Researcher: How does the starting design, a 91-residue minibinder, sit on its target, an acetyltransferase?

Target: MQCQIRPAIPADAPAISAVIITTLRESNARDYSPQIIADVEQHFCPTSILSLMGKRQMYVAVIGQDVVGTASLDQAVVRSVFIRPDCQRLGIGQRLMARLKDAALAAHLDELHVPSSLTAESFYARLGFRKVRDEFHGEERTVIMHLRLDA

Starting binder: MNAFFFAPPDDPKMREISRKVARKRKRLTIEEARRNLELFGRRAMKTDPDDFFEYLLGFGKLVLSALPSEEDKREAQRIMERVIEEYKRSQ

Predicted structure:
């Protein structure tokens, strides 16, 4: 199936919300109480997504008519990279990141920053990101990576 | 791949709290969990309110992994619920 990457529009807010909530449920629902999950889902409701769209450059990945992923750029920081769990490993993350890189270049940014998991480190390295430091959260390690942009 | 919301905060105090809990390696007491959840949560809601849930959930996962018993994990989640209620009132 062909994946299209495009800027998010206000009509996408419910679908973006659904992608985020689905991903959170599959990664966190087992660990947290229903009350905590309900509060998090309200925080990512469509109204809140609309607010974020006004503060960030937000993109969606679409297959057919379905939004299957999202990523955003908050100035020089990559934020909110979510891909529907059944659509992972299809290169969607790479395509989203390529669009964010293009947006950053068009905005004349000198570099991008991304907080990365250990499993994503090689993916970002193939895109030219370099590790600058580690941050630890128990057994989980987040790698802070930078990409220099040559405009 | 899933570069989630759980990126570590840049705030030095929140990072310090996280490192102290990580060193406990399943030896965290429930009283230490309570103190650190409250301290972290109150700091997050003041310095990074837009990112509060992302930071609290990331730290909460660390706390739960450091607690040895299911009863303590359930109590830690009740503490998190109270911290979230405090955040909601402050907004």
């Amino acid at each position: 199936m062909q994946c299209q990457i495009r800027p998010a529009i206000p009509a996408d807010a419910p679908a973006i919300s659904a992608v985020i909530i689905t991903t959170l449920r599959e990664s966190n629902a087992r660990d947290y109480s229903p009350q905590i999950i309900a509060d998090v889902e309200q925080h990512f409701c469509p109204t809140s997504i609309l607010s974020l769209m006004g503060k960030r450059q937000m993109y969606v990945a679409v297959i057919g008519q379905d939004v299957v992923g999202t990523a955003s750029l908050d100035q020089a920081v990559v934020r909110s990279v979510f891909i529907r769990p059944d659509c992972q490993r299809l290169g969607i993350g790479q395509r989203l990141m390529a669009r964010l890189k293009d947006a950053a270049l068009a905005a004349h940014l000198d570099e991008l920053h991304v907080p990365s998991s250990l499993t994503a480190e090689s993916f970002y390295a193939r895109l030219g990101f370099r590790k600058v430091r580690d941050e630890f959260h128990g057994e989980e390690r987040t790698v802070i990576m930078h990409l220099r942009l040559d405009a | 791949m899933n570069a989630f919301f759980f990126a570590p905060p840049d705030d030095p105090k929140m990072r310090e709290i996280s490192r102290k809990v990580a060193r406990k390696r399943k030896r965290l007491t429930i009283e230490e969990a309570r103190r650190n959840l409250e301290l972290f949560g109150r700091r997050a809601m003041k310095t990074d309110p837009d990112d509060f849930f992302e930071y609290l959930l990331g730290f909460g996962k660390l706390v739960l992994s450091a607690l040895p018993s299911e009863e303590d994990k359930r109590e830690a989640q009740r503490i998190m619920e109270r911290v979230i209620e405090e955040y909601k009132r402050s907004q």

Modeller: The binder's opening loop runs past target F82, P115 and H137, while helices 3 and 4 cover target Y32, I36, D39 and V40. All structures, and all verdicts on whether binding rises, falls or holds, are computed rather than measured. Each step mutates the parent, the best binder so far.

Researcher: Does F5→M + E54→D cost us any binding? F5 has no steady contact, and E54 rests on target F44.

Modeller: Yes, predicted binding falls. M5 only grazes target F82, and D54, perhaps too short, loses F44.

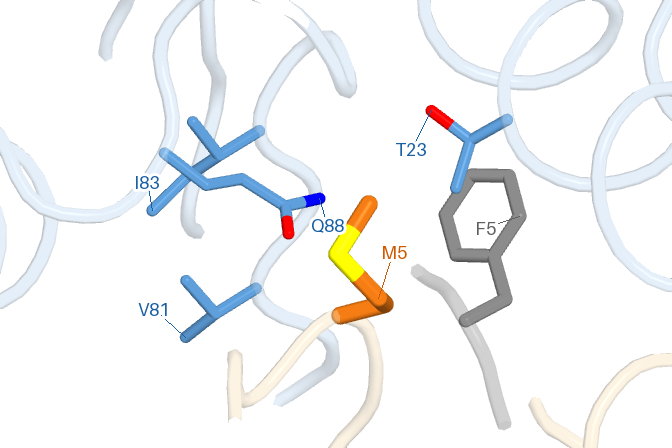
F5→M near target T23, V81, I83 and Q88, with the old binder overlaid on the new pose (old side chain gray, new orange, target blue). Dashes in these pictures mark polar contacts in a single prediction; the discussion ignores those that don't recur across predictions.

Researcher: Does F5→H + P8→D improve recognition? P8 lies against target H137 and T142.

Modeller: No, predicted recognition worsens sharply. No reliable pose emerges, so contacts cannot explain it.

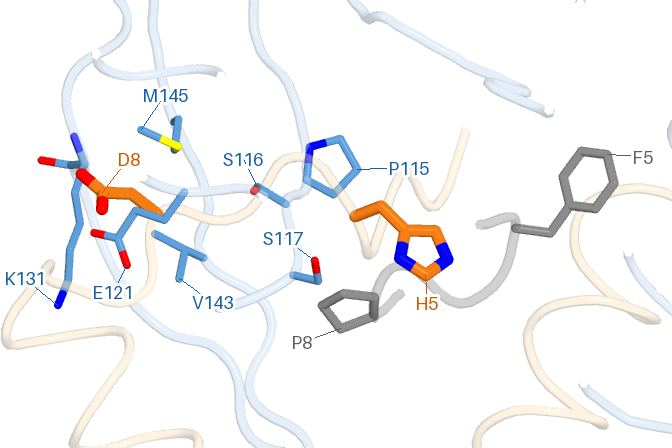
F5→H + P8→D overlaid on the parent's pose, near target P115, S116 and S117.

Researcher: Does D10→K + Q77→M help or spoil binding? D10 pairs with target R133; Q77 hydrogen-bonds to the backbone of target D31 and S33 and touches Y32 and I36.

Modeller: It is predicted to help, giving a new parent. K10 salt-bridges target D74, though near the like-charged R79, and M77 nestles against target Y32, S33 and I36. Either mutation could be responsible.

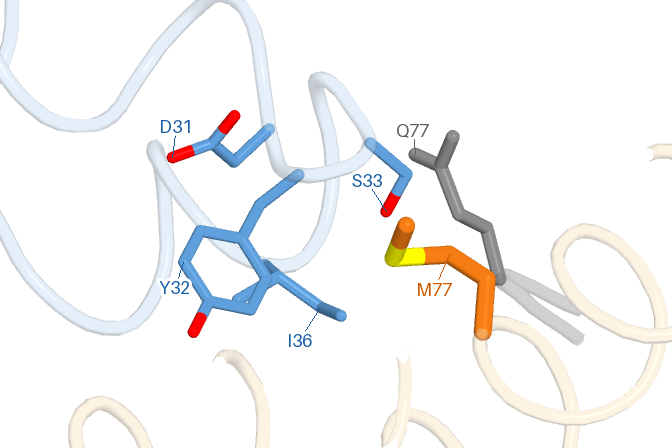
Q77→M beside target D31, Y32, S33 and I36.

Researcher: Is there a price for D51→Q? D51 salt-bridges target R56 and R79 but sits near acidic D74.

Modeller: No, modelled binding holds, and the parent stays. Q51 hydrogen-bonds to target R56; relief from repulsion may offset the lost bridges.

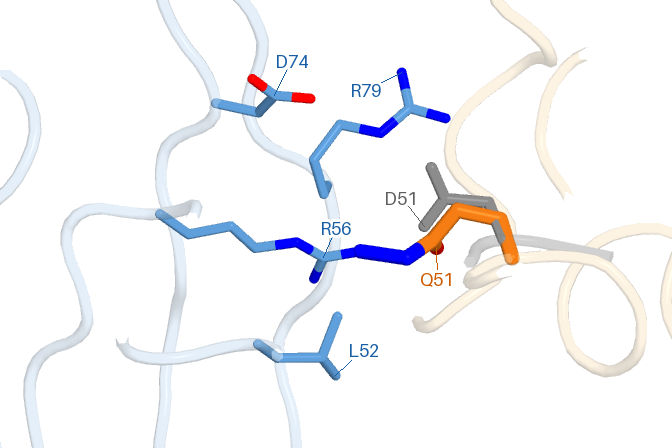
D51→Q among target L52, R56, D74 and R79.

Researcher: Is the target better recognized with P8→S + K61→Q? P8 now touches target I144; K61 touches target Y32 and G138, with a backbone hydrogen bond to Y32.

Modeller: No, computed recognition worsens. S8 touches target P115 instead, and Q61 hydrogen-bonds to target D31 but loses the Y32 bond. A floppier loop or the missing charge could matter.

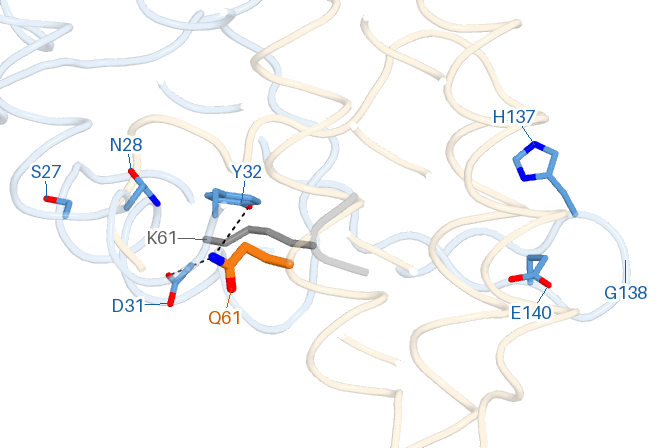
K61→Q near target N28, D31 and Y32.

Researcher: Which way does F4→Y + Y55→F move binding? F4 leans on target F82, and Y55 hydrogen-bonds to target R79.

Modeller: Neither way, in the prediction, so the parent stands. Y4 shifts to target P115 and T142, while F55, lacking the hydroxyl, loses the R79 bond. Opposing effects may cancel.

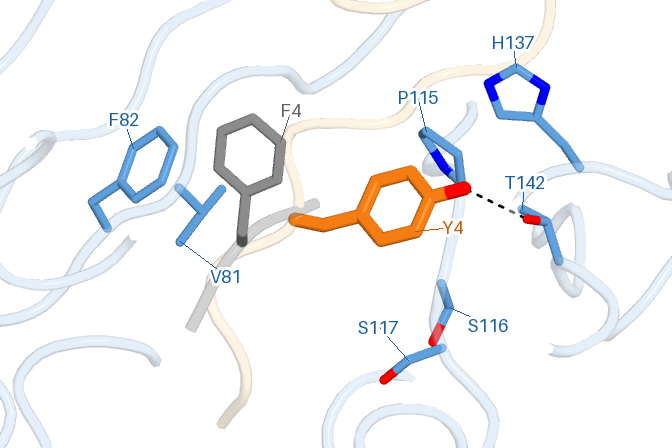
F4→Y near target F82, P115 and T142.

Researcher: Do we lose binding with P8→A + I84→L? P8 meets target I144, and I84 meets target I36 and D39.

Modeller: Yes, a loss is predicted. A8 keeps its contact, while L84 retains only I36. Proline's stiffness or isoleucine's shape may be missed.

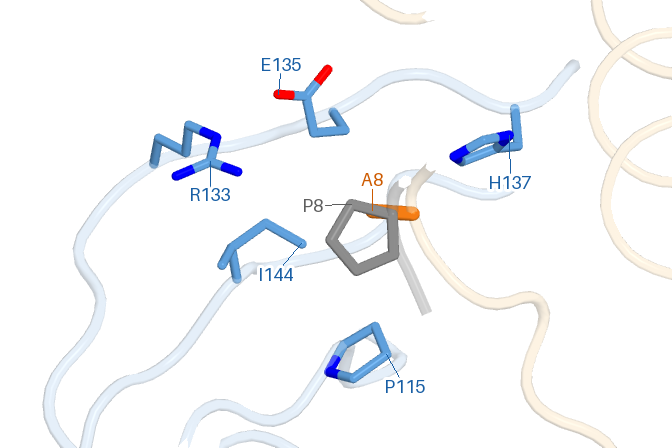
P8→A near target P115, H137 and I144.

Researcher: Does N2→S + M77→R sharpen recognition? N2 hydrogen-bonds to target E140, and M77 covers target Y32, S33 and I36.

Modeller: Yes, predicted recognition improves, and both mutations enter the parent. S2 only brushes E140; R77 hydrogen-bonds to target D31's backbone. Binder D48 also gains a salt bridge with target R79. Arginine may suit the acidic surroundings of D31, but its contribution isn't isolated.

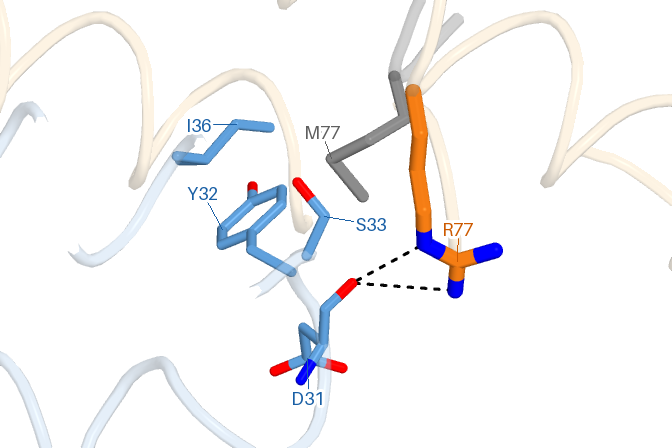
M77→R beside target D31, Y32, S33 and I36.

Researcher: Does R15→K + K61→R tend to improve or spoil binding? R15 salt-bridges target E135; K61 now hydrogen-bonds to target S27, N28 and Y32.

Modeller: It spoils predicted binding badly, despite preserving both charges. K15 has no steady contact. R61 salt-bridges target D31 but loses S27, and binder F4 leaves target T23 and S27. Reach and shape seem to matter beyond charge.

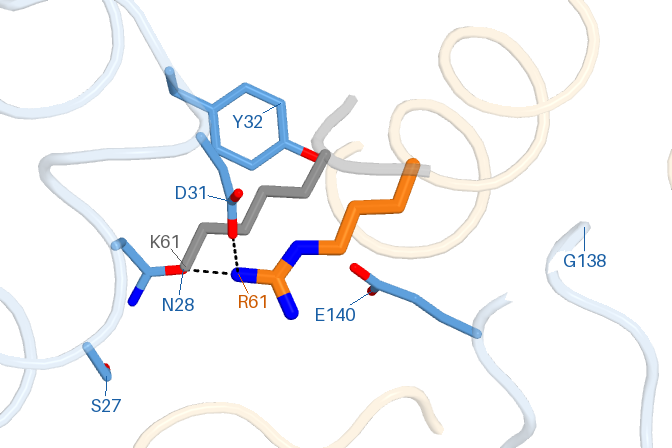
K61→R near target S27, N28, D31 and Y32.

Researcher: Does P9→Y cost anything? P9 has no steady target contact.

Modeller: No, it gains predicted binding and joins the parent. Y9 lies against target E135 and H137, bonding to E135 through its own backbone and also to target F136's backbone. Tyrosine offers a broad ring and a backbone NH that proline lacks, which probably explains the gain.

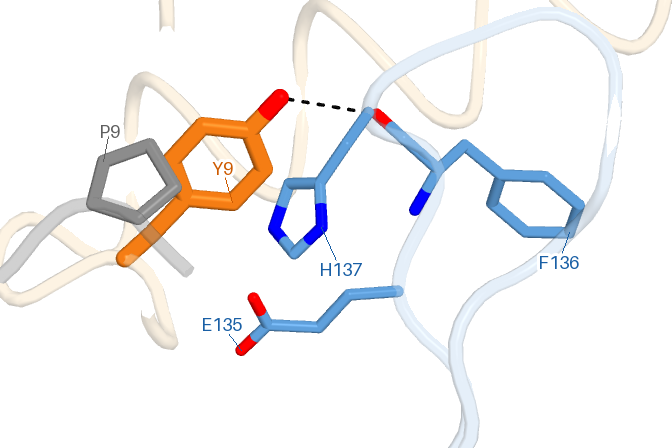
P9→Y beside target E135, F136 and H137.

Researcher: Does A7→L + Y9→P confer better recognition? A7 touches target R79 and bonds through its backbone to H137; Y9 has the contacts just described.

Modeller: No, modelled recognition is far worse. L7 reaches target V77, V78, V114 and P115 but drops the H137 bond, and P9 loses its contacts. The fall exceeds tyrosine's earlier gain, suggesting that leucine's bulk also disturbs the loop.

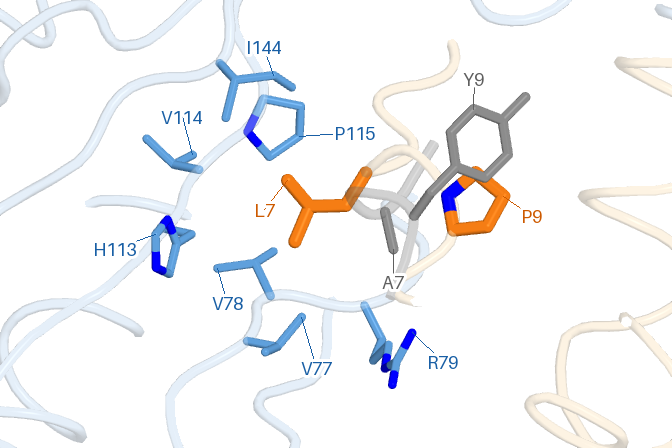
A7→L + Y9→P near target V77, V78, V114 and P115.

Researcher: Is F53→W helpful or harmful? F53 sits against target D39, V40 and H43.

Modeller: Harmful, by prediction. W53 touches the same residues, but binder D50 loses its salt bridge with target K55, and binder E54 leaves target F82. The larger ring may displace its neighbours.

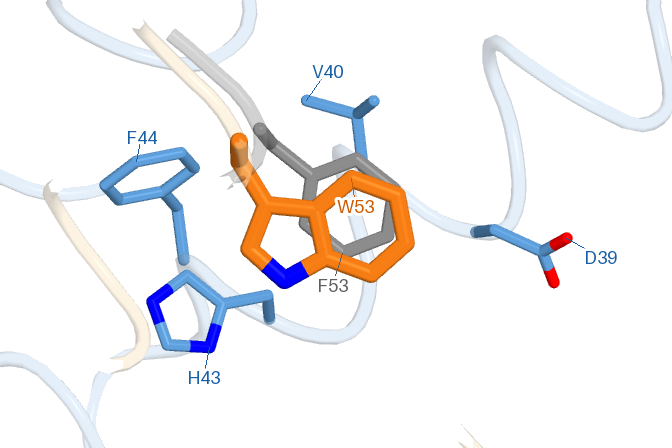
F53→W beside target D39, V40, H43 and F44.

Researcher: Does D51→E + L57→V sacrifice binding? D51 pairs with target R56 and R79; L57 contacts target N28, Y32 and V40.

Modeller: Yes, computed binding drops. E51 keeps both bridges, whereas V57 reaches only Y32. Since position 51 tolerated glutamine, the shorter valine is the likelier cause.

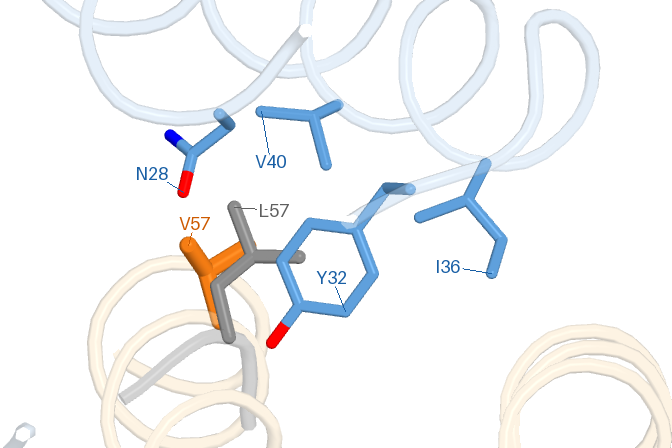
L57→V near target N28, Y32, I36 and V40.

Researcher: Does recognition benefit from S18→G + Y87→F? S18 touches target F136 and hydrogen-bonds to its backbone; Y87 touches target H43.

Modeller: No, it is predicted to decline. G18 scarcely reaches F136, and F87 loses H43. Either hydroxyl may matter, and glycine may also loosen helix 1.

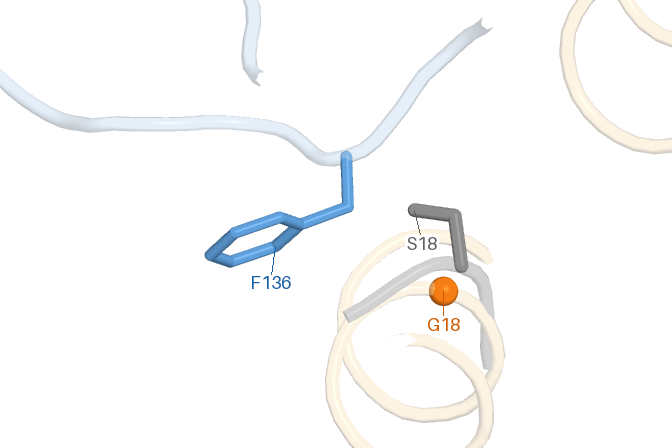
S18→G beside target F136.

Researcher: Does F4→K + G60→M strengthen or weaken binding? F4 now nestles among target T23, L24, S27 and F82; G60 just grazes target Y32.

Modeller: It weakens predicted binding. M60 meets Y32, but K4 moves toward target S116, S117 and T142, and binder A3 and F5 lose backbone bonds to target I83 and V81. Lysine may unseat the loop, though the mutations aren't separated.

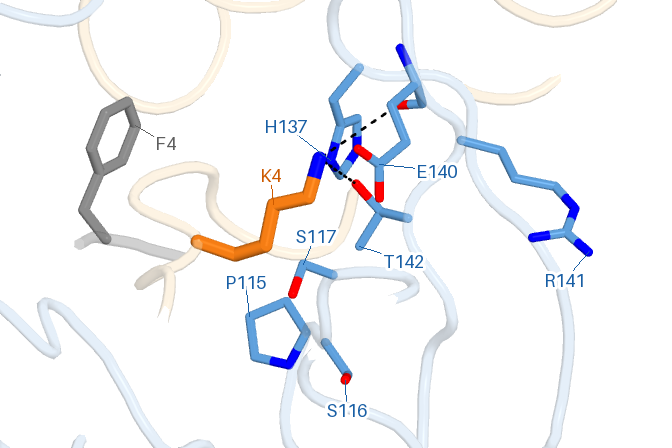
F4→K near target S116, S117, E140 and T142.

Researcher: Would F59→Q cost us binding? F59 shares a backbone hydrogen bond with target H137.

Modeller: Yes, the predicted loss is severe, with no dependable pose. Glutamine could make that same bond, so the contact doesn't explain it; the ring may support the binder's fold.

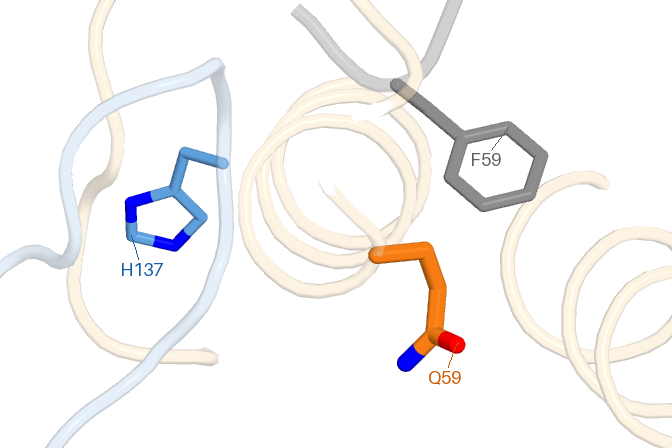
F59→Q overlaid on the parent's pose, near target H137.

Researcher: Does R15→P improve recognition? R15 salt-bridges target E135 and lies against the like-charged R133.

Modeller: No, predicted recognition worsens greatly. P15 makes no steady contact and the pose shifts. Lysine also lost this contact, so arginine's reach seems important, and proline may additionally distort helix 1.

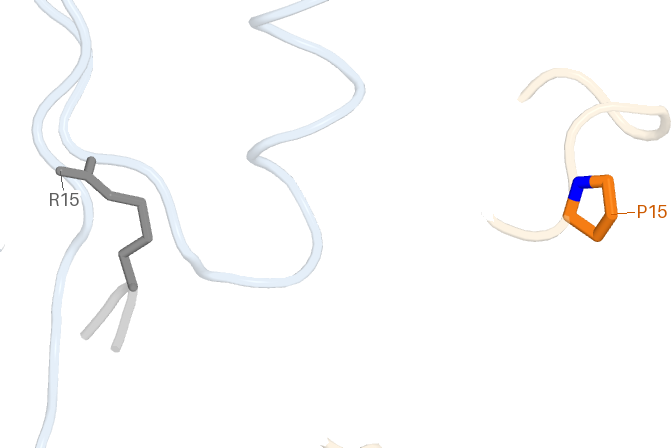
R15→P, with the old binder overlaid on the new pose and no target residue close enough to draw.

Researcher: Does A3→Q improve or spoil binding? A3 touches target Q88 and pairs backbones with I83.

Modeller: It seems to do neither in the model, so the parent remains. Q3 keeps Q88 and bonds to it through its backbone, perhaps compensating for the lost I83 bond.

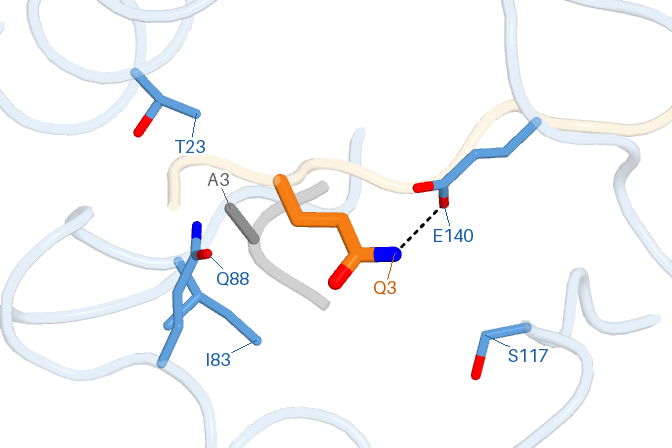
A3→Q near target T23, I83 and Q88.

Researcher: Which design comes out best?

Modeller: The one carrying N2→S + P9→Y + D10→K + Q77→R, with a confidently modelled interface and far better predicted binding than the start.

Final binder: MSAFFFAPYKDPKMREISRKVARKRKRLTIEEARRNLELFGRRAMKTDPDDFFEYLLGFGKLVLSALPSEEDKREARRIMERVIEEYKRSQ

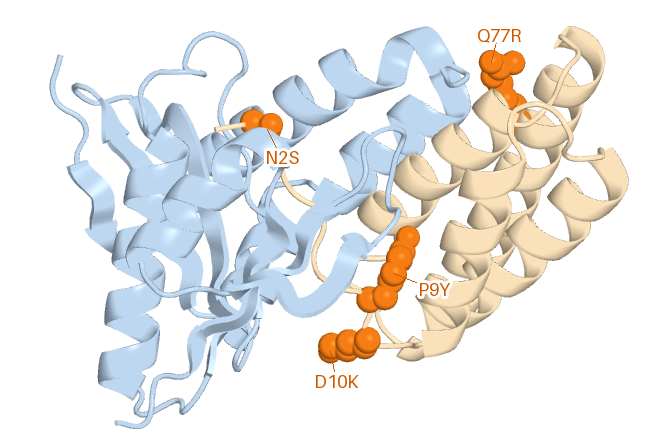
The final complex, target pale blue and binder pale orange, with side chains that differ from the start as orange spheres.

Researcher: What does this target want from a binder?

Modeller: The predictions favor a loop pairing backbones with target V81 and I83, with an aromatic at binder position 4, a small residue at 7 and proline at 8. Along target E135 to H137, they favor binder Y9, R15 and S18, with F59 retained. Against the target's surface from N28 to H43, they favor binder F53, a full-length leucine at 57, lysine at 61 and isoleucine at 84. Binder S2, K10 and R77 accompany gains, but only in pairs, and positions 3 and 51 tolerate glutamine.

The clearest things to avoid are tryptophan at 53, glutamine at 59 and proline at 15. Paired mutations also caution against bulk at 7, lysine at 4, and assuming that lysine and arginine are interchangeable.